# Designing a minibinder against holo-[acyl-carrier-protein] synthase

The starting design is a helical minibinder of 69 residues that rests its second and third helices against holo-[acyl-carrier-protein] synthase from Alphaproteobacteria. All structures and effects on binding described here come from computational prediction, and none has been measured.

Target sequence: MVERETMIFGIGSDLFDIRRMSRILDLYGNKFTQRVFTQDEQLRSERRNNKAASYAKRFSAKEACAKALGTGFSHGITWRDFEVVSLPIGKPLMKVKGKALRLLKRLVPRKYETVVHLSMTDDYPWVQAFVIIEALSVDSS

Starting binder sequence: MFESLEDFMEYAANYLYEKGKAKNPKKTYEEYLEEVKAKKGFYEELFELDDEGELEKDLAKILGGEYEQ

Folding the sequences together gives this model.
Amino acid sequence: MVERETMIFGIGSDLFDIRRMSRILDLYGNKFTQRVFTQDEQLRSERRNNKAASYAKRFSAKEACAKALGTGFSHGITWRDFEVVSLPIGKPLMKVKGKALRLLKRLVPRKYETVVHLSMTDDYPWVQAFVIIEALSVDSS
Amino acid sequence: MFESLEDFMEYAANYLYEKGKAKNPKKTYEEYLEEVKAKKGFYEELFELDDEGELEKDLAKILGGEYEQ
Repeated sequence: MVERETMIFGIGSDLFDIRRMSRILDLYGNKFTQRVFTQDEQLRSERRNNKAASYAKRFSAKEACAKALGTGFSHGITWRDFEVVSLPIGKPLMKVKGKALRLLKRLVPRKYETVVHLSMTDDYPWVQAFVIIEALSVDSS
Repeated sequence: MFESLEDFMEYAANYLYEKGKAKNPKKTYEEYLEEVKAKKGFYEELFELDDEGELEKDLAKILGGEYEQ
């Protein structure tokens, strides 16, 4: 069995106040949500009794991922380059797409593949997201 | 009226500093500024959404209600 070399490419975290999201939604509504969230994220969050908490978790997850990437939302990278999805068992996943994905592939040598780990939690009024970007070597001879 | 995102972020940091004195008397303006910078994406979206020059009022509504409570 060939062991794969692994390293942590980046780590990011974010702590966010759900009440701020509530007020943003009251002030801006879909002007804000359409800029920041994918259509699927909006559909899922709009079904929740506590829409603000759902949006806040996803917002915080994207912040954490941008920090883990090391760029923030620069170089054409936008909030919608990051998408929080859920597995059927309820586990959240972070999908990195678009310019953020292209940048990540440039920053990680081709002999590596990346895995993006996401954890989210909330204890009102706070949400917290944690992202680790792990790079794993691809076997070669 | 803010001339730049940087000016807006400094304003937000000062707002949080002044509002936080009672509950966080040892926390400095510089610590608030670093927290605001760590959330640059958040403040940038607010800055970009301001189309009526009401950003100070909007920020106060977003941050001023119940931040420490």

On binder helix 2, K39 forms a salt bridge with target D14 and a hydrogen bond to the backbone of target L15. Binder F42, L46 and L49 cover a largely hydrophobic surface that includes target F16, I24, Y28, F32 and F59, while binder E45 pairs with target R35 and hydrogen-bonds to target W79. On helix 3, binder D58, K61, I62 and L63 lie along the target helix bearing R20, R23, I24, L27 and Y28.

Each mutant is made from, and compared with, the best design so far, called the baseline.

## 1. Position 16

Changing L to N at position 16 makes the modelled interaction much weaker. Binder L16, on helix 1, only grazes target R20, yet the mutant has no reliable bound arrangement. So marginal a contact does not explain the loss. Leucine may help hold the binder's own helices together, a job to which polar asparagine is poorly suited. L16 is kept.

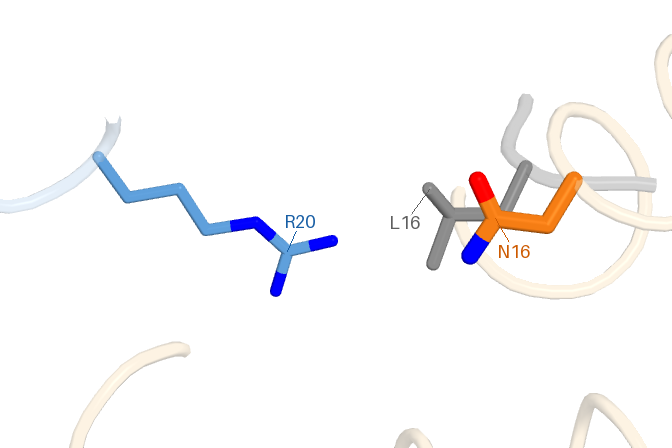
L to N at position 16 near target R20, with the mutant laid onto the baseline pose; in the close-ups, the old side chain is gray, the new one orange and target residues blue. Here and below, any dashes link polar atoms that lie close in one sampled model; the text goes by what most predictions agree on, which may be fewer bonds.

## 2. Position 65

With G to D at position 65, predicted affinity is essentially unchanged. The glycine, on binder helix 3, brushes target R23. Aspartate could in principle pair with that arginine, but it makes no consistent target contact. Elsewhere, binder E45 gains packing against target V36, and binder I62 loses its packing against R23. Placing opposite charges near each other does not guarantee a salt bridge. The baseline retains glycine.

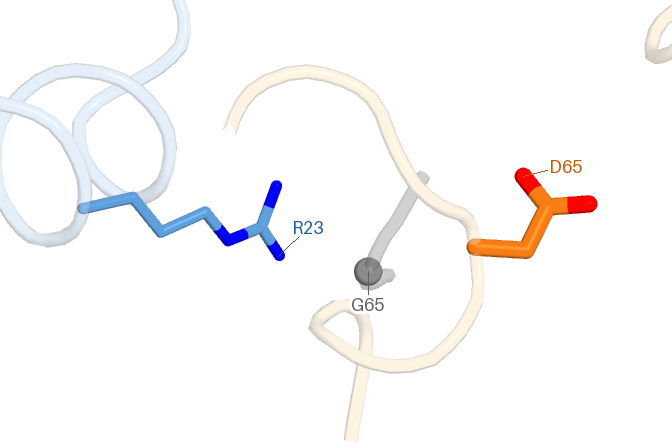
G to D at position 65, shown with target R23.

## 3. Position 58

Predicted affinity decreases sharply with D to E at position 58. In the baseline, this helix 3 aspartate lies against target L27 and Y28 and hydrogen-bonds to Y28. The mutant cannot be placed on the target with confidence. Glutamate has the same charge but is one methylene longer, which suggests that the site is sensitive to the reach of the side chain. The change is discarded.

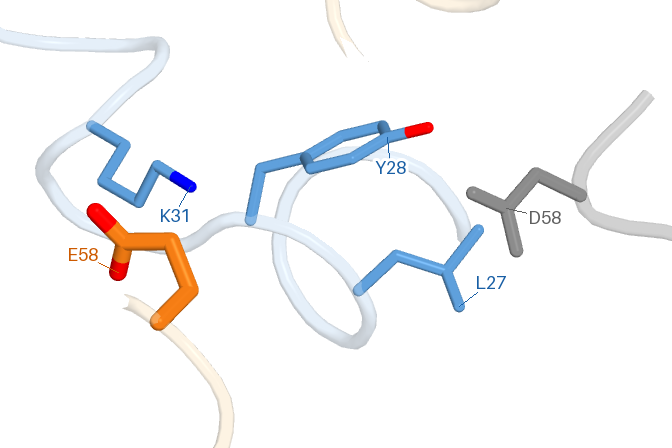
D to E at position 58, superimposed on the baseline pose beside target L27, Y28 and K31.

## 4. Position 39

The change K to R at position 39 strengthens the modelled interaction. Arginine preserves the lysine's salt bridge to target D14 and its hydrogen bond to the L15 backbone. It also forms a salt bridge with target E63 and packs against target F16. The broad guanidinium group can donate hydrogen bonds in several directions, which probably lets it engage both acids at once.

Binder L46 loses its packing on target I24, and binder I62 its packing on target R23, but the balance is favorable. This mutant becomes the baseline.

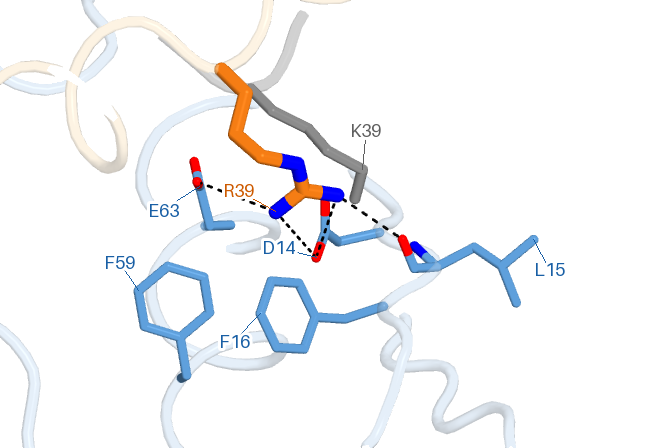
K to R at position 39 among target D14, L15, F16, F59 and E63.

## 5. Position 41

Substituting G to R at position 41 leaves the modelled interaction about as strong as before. The helix 2 glycine scarcely reaches target F73 and W79, whereas arginine packs against both. Binder E48 also gains a salt bridge to target R35, while binder F42 loses contact with target F16. There is evidently room for a long side chain here, although the gains and losses may cancel. The change is not carried forward.

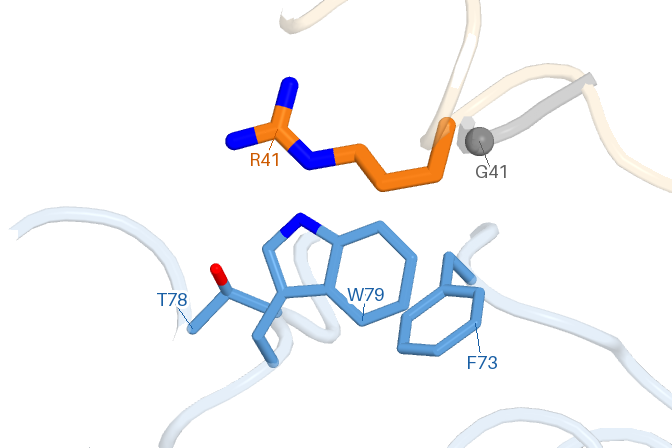
G to R at position 41, with target F73, T78 and W79.

## 6. Position 45

For E to W at position 45, the modelled interaction becomes far weaker. The baseline glutamate, on helix 2, sits among target R35, V36 and W79, with a salt bridge to R35 and a hydrogen bond to W79. The tryptophan mutant yields no dependable pose, so its contacts cannot be read. One plausible cause is that the large, rigid indole ring does not fit this space. E45 stays in the baseline.

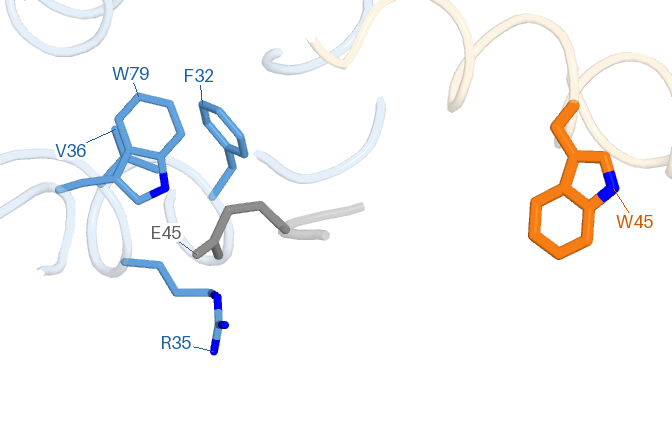
E to W at position 45, overlaid on the baseline pose with target F32, R35, V36 and W79.

## 7. Position 63

A large decrease in predicted affinity follows L to P at position 63. Binder L63 packs against target R20, and with proline the model no longer settles on a convincing complex. Proline lacks the amide hydrogen needed for helical hydrogen bonding, so it probably distorts helix 3 as well as removing the leucine contact. Leucine is retained.

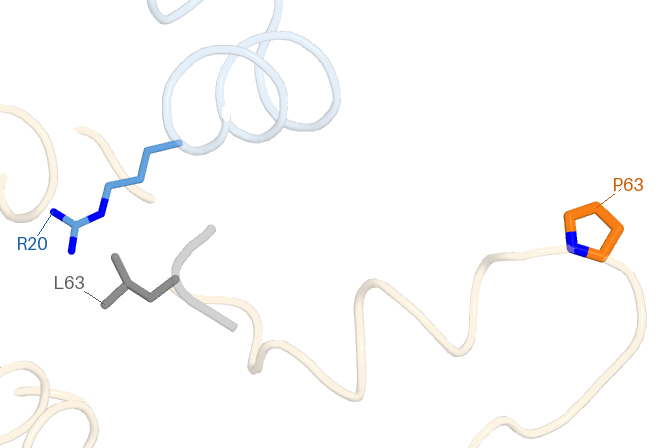
L to P at position 63 beside target R20, with the mutant placed on the baseline pose.

## 8. Position 65

Predicted affinity increases with G to A at position 65. Where glycine only skims target R23, alanine packs against both R19 and R23. Binder E68, in the loop beyond helix 3, gains a salt bridge to R23, although binder I62 loses its backbone hydrogen bond to that residue.

Alanine favors a helix more than either glycine or the aspartate tried earlier. Its methyl group may therefore steady this end of helix 3 while fitting against the hydrocarbon portions of the arginines. A65 joins R39 in the baseline.

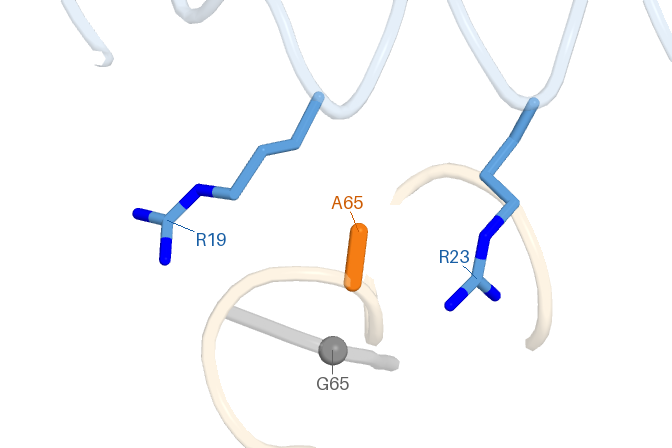
G to A at position 65, next to target R19 and R23.

## 9. Position 49

Making the change L to E at position 49 greatly weakens the modelled interaction. Binder L49, on helix 2, nestles among target Y28, K31, F32 and R35, and the mutant has no trustworthy bound position. The nearby lysine and arginine might seem to invite an acid. However, the leucine also covers aromatic surface, and burying a carboxylate there is likely to be costly. The baseline keeps L49.

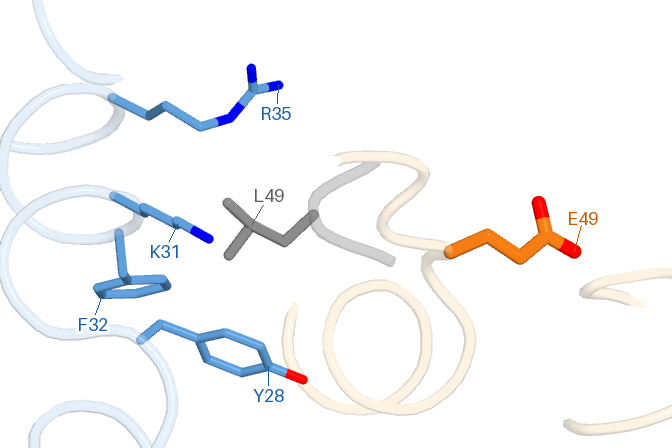
L to E at position 49, laid onto the baseline pose amid target Y28, K31, F32 and R35.

## 10. Positions 46, 63 and 66

This mutant combines L to E at position 46, L to P at position 63 and E to Q at position 66, and predicted affinity decreases steeply. In the baseline, binder L46 lightly touches target I24 and Y28, L63 rests on target R20, and E66 lies near the like charge of target D17. No credible complex emerges for the mutant.

Glutamine could relieve the repulsion, while glutamate at 46 would put a charge beside hydrophobic surface. Neither can be judged here, because the proline alone already caused a large loss in mutant 7. All three changes are dropped.

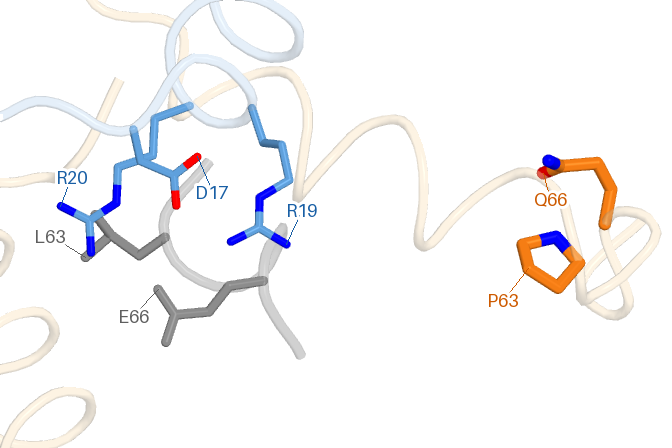
E to Q at position 66 and L to P at position 63, superimposed on the baseline pose with target D17, R19 and R20.

## 11. Position 68

The modelled interaction gets weaker with E to Y at position 68. The binder's loop glutamate forms a salt bridge with target R23, whereas tyrosine makes only glancing contact with target R19. The ring apparently finds too little packing to repay the lost charge pair, and E68 remains.

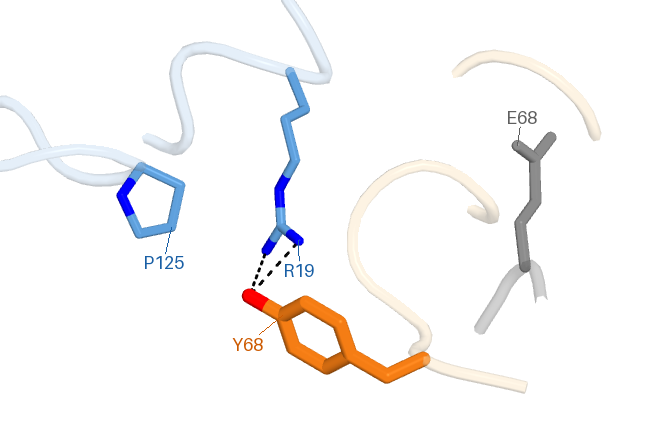
E to Y at position 68 with target R19 and P125, the baseline binder being laid onto the mutant's pose.

## 12. Position 45

Changing E to L at position 45 increases predicted affinity. Leucine gives up the glutamate's salt bridge to target R35 and its hydrogen bond to W79, but keeps the packing on V36 and W79 and adds target F32. Polar contacts appear nearby: binder E48 pairs with R35, binder D51 pairs with target K31, and the backbone of binder L49 hydrogen-bonds to K31. L49 no longer packs on R35.

This result helps interpret mutant 6. The glutamate's polar bonds are dispensable, so tryptophan more likely suffered from its bulk or shape. The site seems to suit a medium-sized hydrophobic side chain, with a neighbor serving R35. L45 enters the baseline.

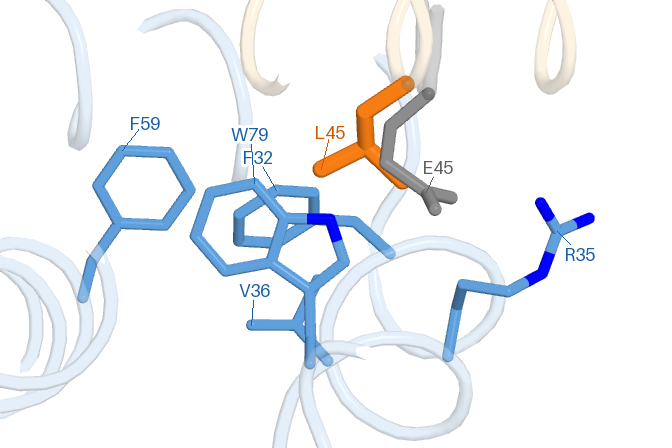
E to L at position 45, surrounded by target F32, R35, V36, F59 and W79.

## 13. Positions 39, 42 and 62

Together, R to F at position 39, F to I at position 42 and I to Y at position 62 make the modelled interaction much weaker. Binder F39 has only faint contact with the target, losing arginine's salt bridges to D14 and E63 and its hydrogen bond to L15. Binder I42 still packs on target I24 and F59 but no longer on F16. Binder Y62 packs on target R20 and makes a backbone hydrogen bond to R23, but loses isoleucine's packing on R23, I24 and L27.

The surrounding contacts shift too. Binder L45 trades target F32 for F59, binder L46 settles against target I24 and Y28, and binder L63 and A65 lose their hold on target R20 and R19, respectively. Loss of the polar network at 39 is a likely contributor, but the three effects cannot be separated. The baseline stands.

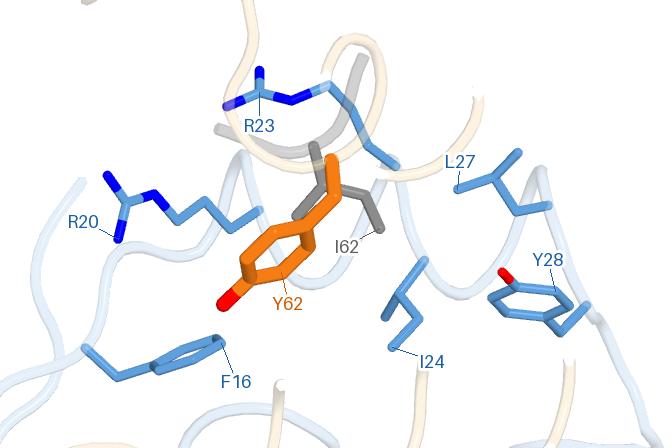
I to Y at position 62, with target F16, R20, R23, I24, L27 and Y28.

## 14. Position 58

Predicted affinity holds roughly level with D to N at position 58. Asparagine reproduces the packing against target L27 and Y28 and the hydrogen bond to Y28, although binder L49 loses its backbone hydrogen bond to target K31. Set beside the glutamate of mutant 3, this suggests that length and hydrogen-bond geometry matter more here than charge. The baseline keeps aspartate.

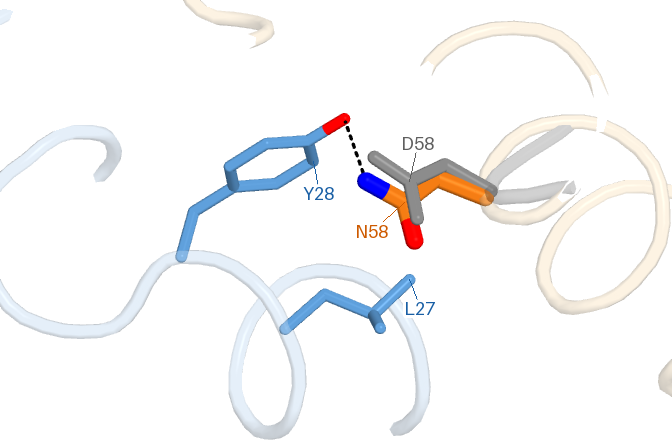
D to N at position 58, beside target L27 and Y28.

## 15. Positions 41, 42 and 58

With G to M at position 41, F to L at position 42 and D to N at position 58, the modelled interaction gets stronger. Binder M41 packs against target F73, T78 and W79, a surface that glycine hardly touches. Binder L42 keeps target F59 and exchanges F16 and I24 for F32. Binder N58 retains the L27 contact and the hydrogen bond to Y28, though it no longer packs on Y28. That tyrosine gains packing from binder L46, while binder L45 loses target V36 and binder L49 loses its hydrogen bond to target K31.

Because N58 alone made little difference, the gain probably involves position 41, position 42 or both. Uncharged methionine may suit the aromatic patch better than arginine did, but neither M41 nor L42 is tested alone. All three changes pass into the baseline.

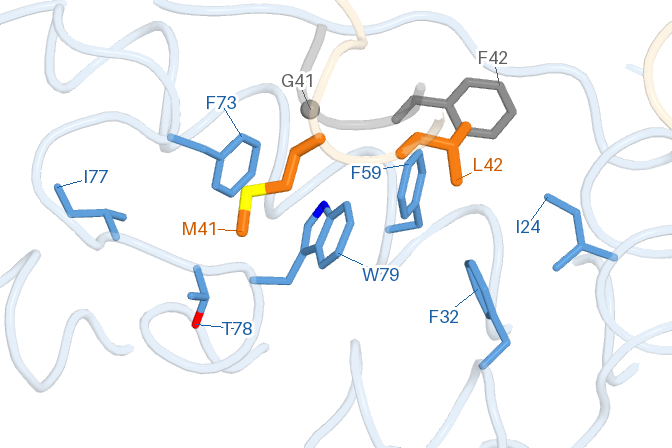
F to L at position 42 and G to M at position 41, with target I24, F32, F59, F73, I77, T78 and W79.

## 16. Position 42

The change L to I at position 42 decreases predicted affinity. Isoleucine packs against target F32 and F59, as leucine does, and also touches W79, so the contacts do not account for the decrease. Branching at the beta carbon makes isoleucine less favorable in a helix and may give a poorer fit. L42 is kept.

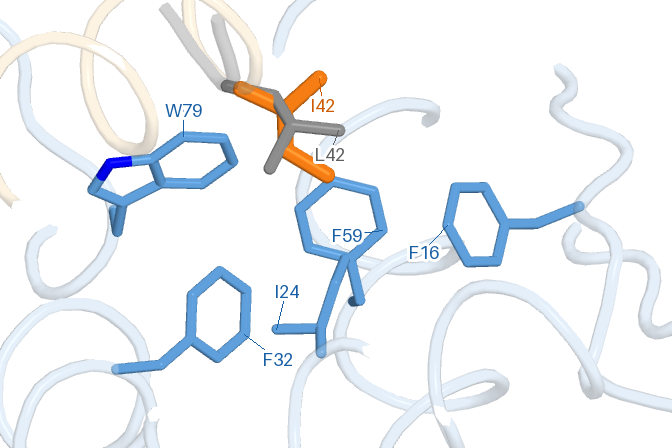
L to I at position 42, among target F16, I24, F32, F59 and W79.

## The resulting design

The best design is mutant 15, which differs from the start by K to R at position 39, G to M at 41, F to L at 42, E to L at 45, D to N at 58 and G to A at 65. Its interface is modelled with confidence, and its predicted affinity is far higher than that of the starting design.

Final binder sequence: MFESLEDFMEYAANYLYEKGKAKNPKKTYEEYLEEVKARKMLYELLFELDDEGELEKNLAKILGAEYEQ

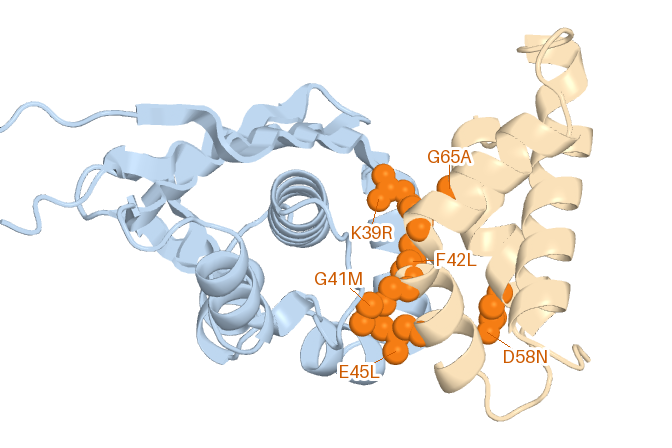
The whole final complex, with the target pale blue, the binder pale orange and the side chains that differ from the start as orange spheres.

## What this target wants from a binder

The predictions favor a hydrophobic face on binder helix 2. Leucines at 42, 45, 46 and 49 cover target Y28, F32, F59 and W79, and methionine at 41 extends the face to target F73 and T78. The evidence for M41 and L42 is joint, although leucine does outperform isoleucine at 42.

Around this face, the models favor well-placed charges. Binder R39 bridges target D14 and E63, and binder E48, D51 and E68 pair with target R35, K31 and R23, respectively. On helix 3, they favor a short hydrogen-bonding residue, D or N, at 58 for target Y28, and alanine at 65 beside target R19. Binder K61, I62 and L63 supply packing along the target helix from R20 to L27. Binder E66 remains near target D17, and the value of removing that repulsion is unresolved.

The predictions argue against tryptophan at 45, glutamate at 49 or 58, proline at 63 and tyrosine in place of the salt bridge at 68. They also disfavor asparagine at 16, which suggests that a residue can matter even when it scarcely meets the target.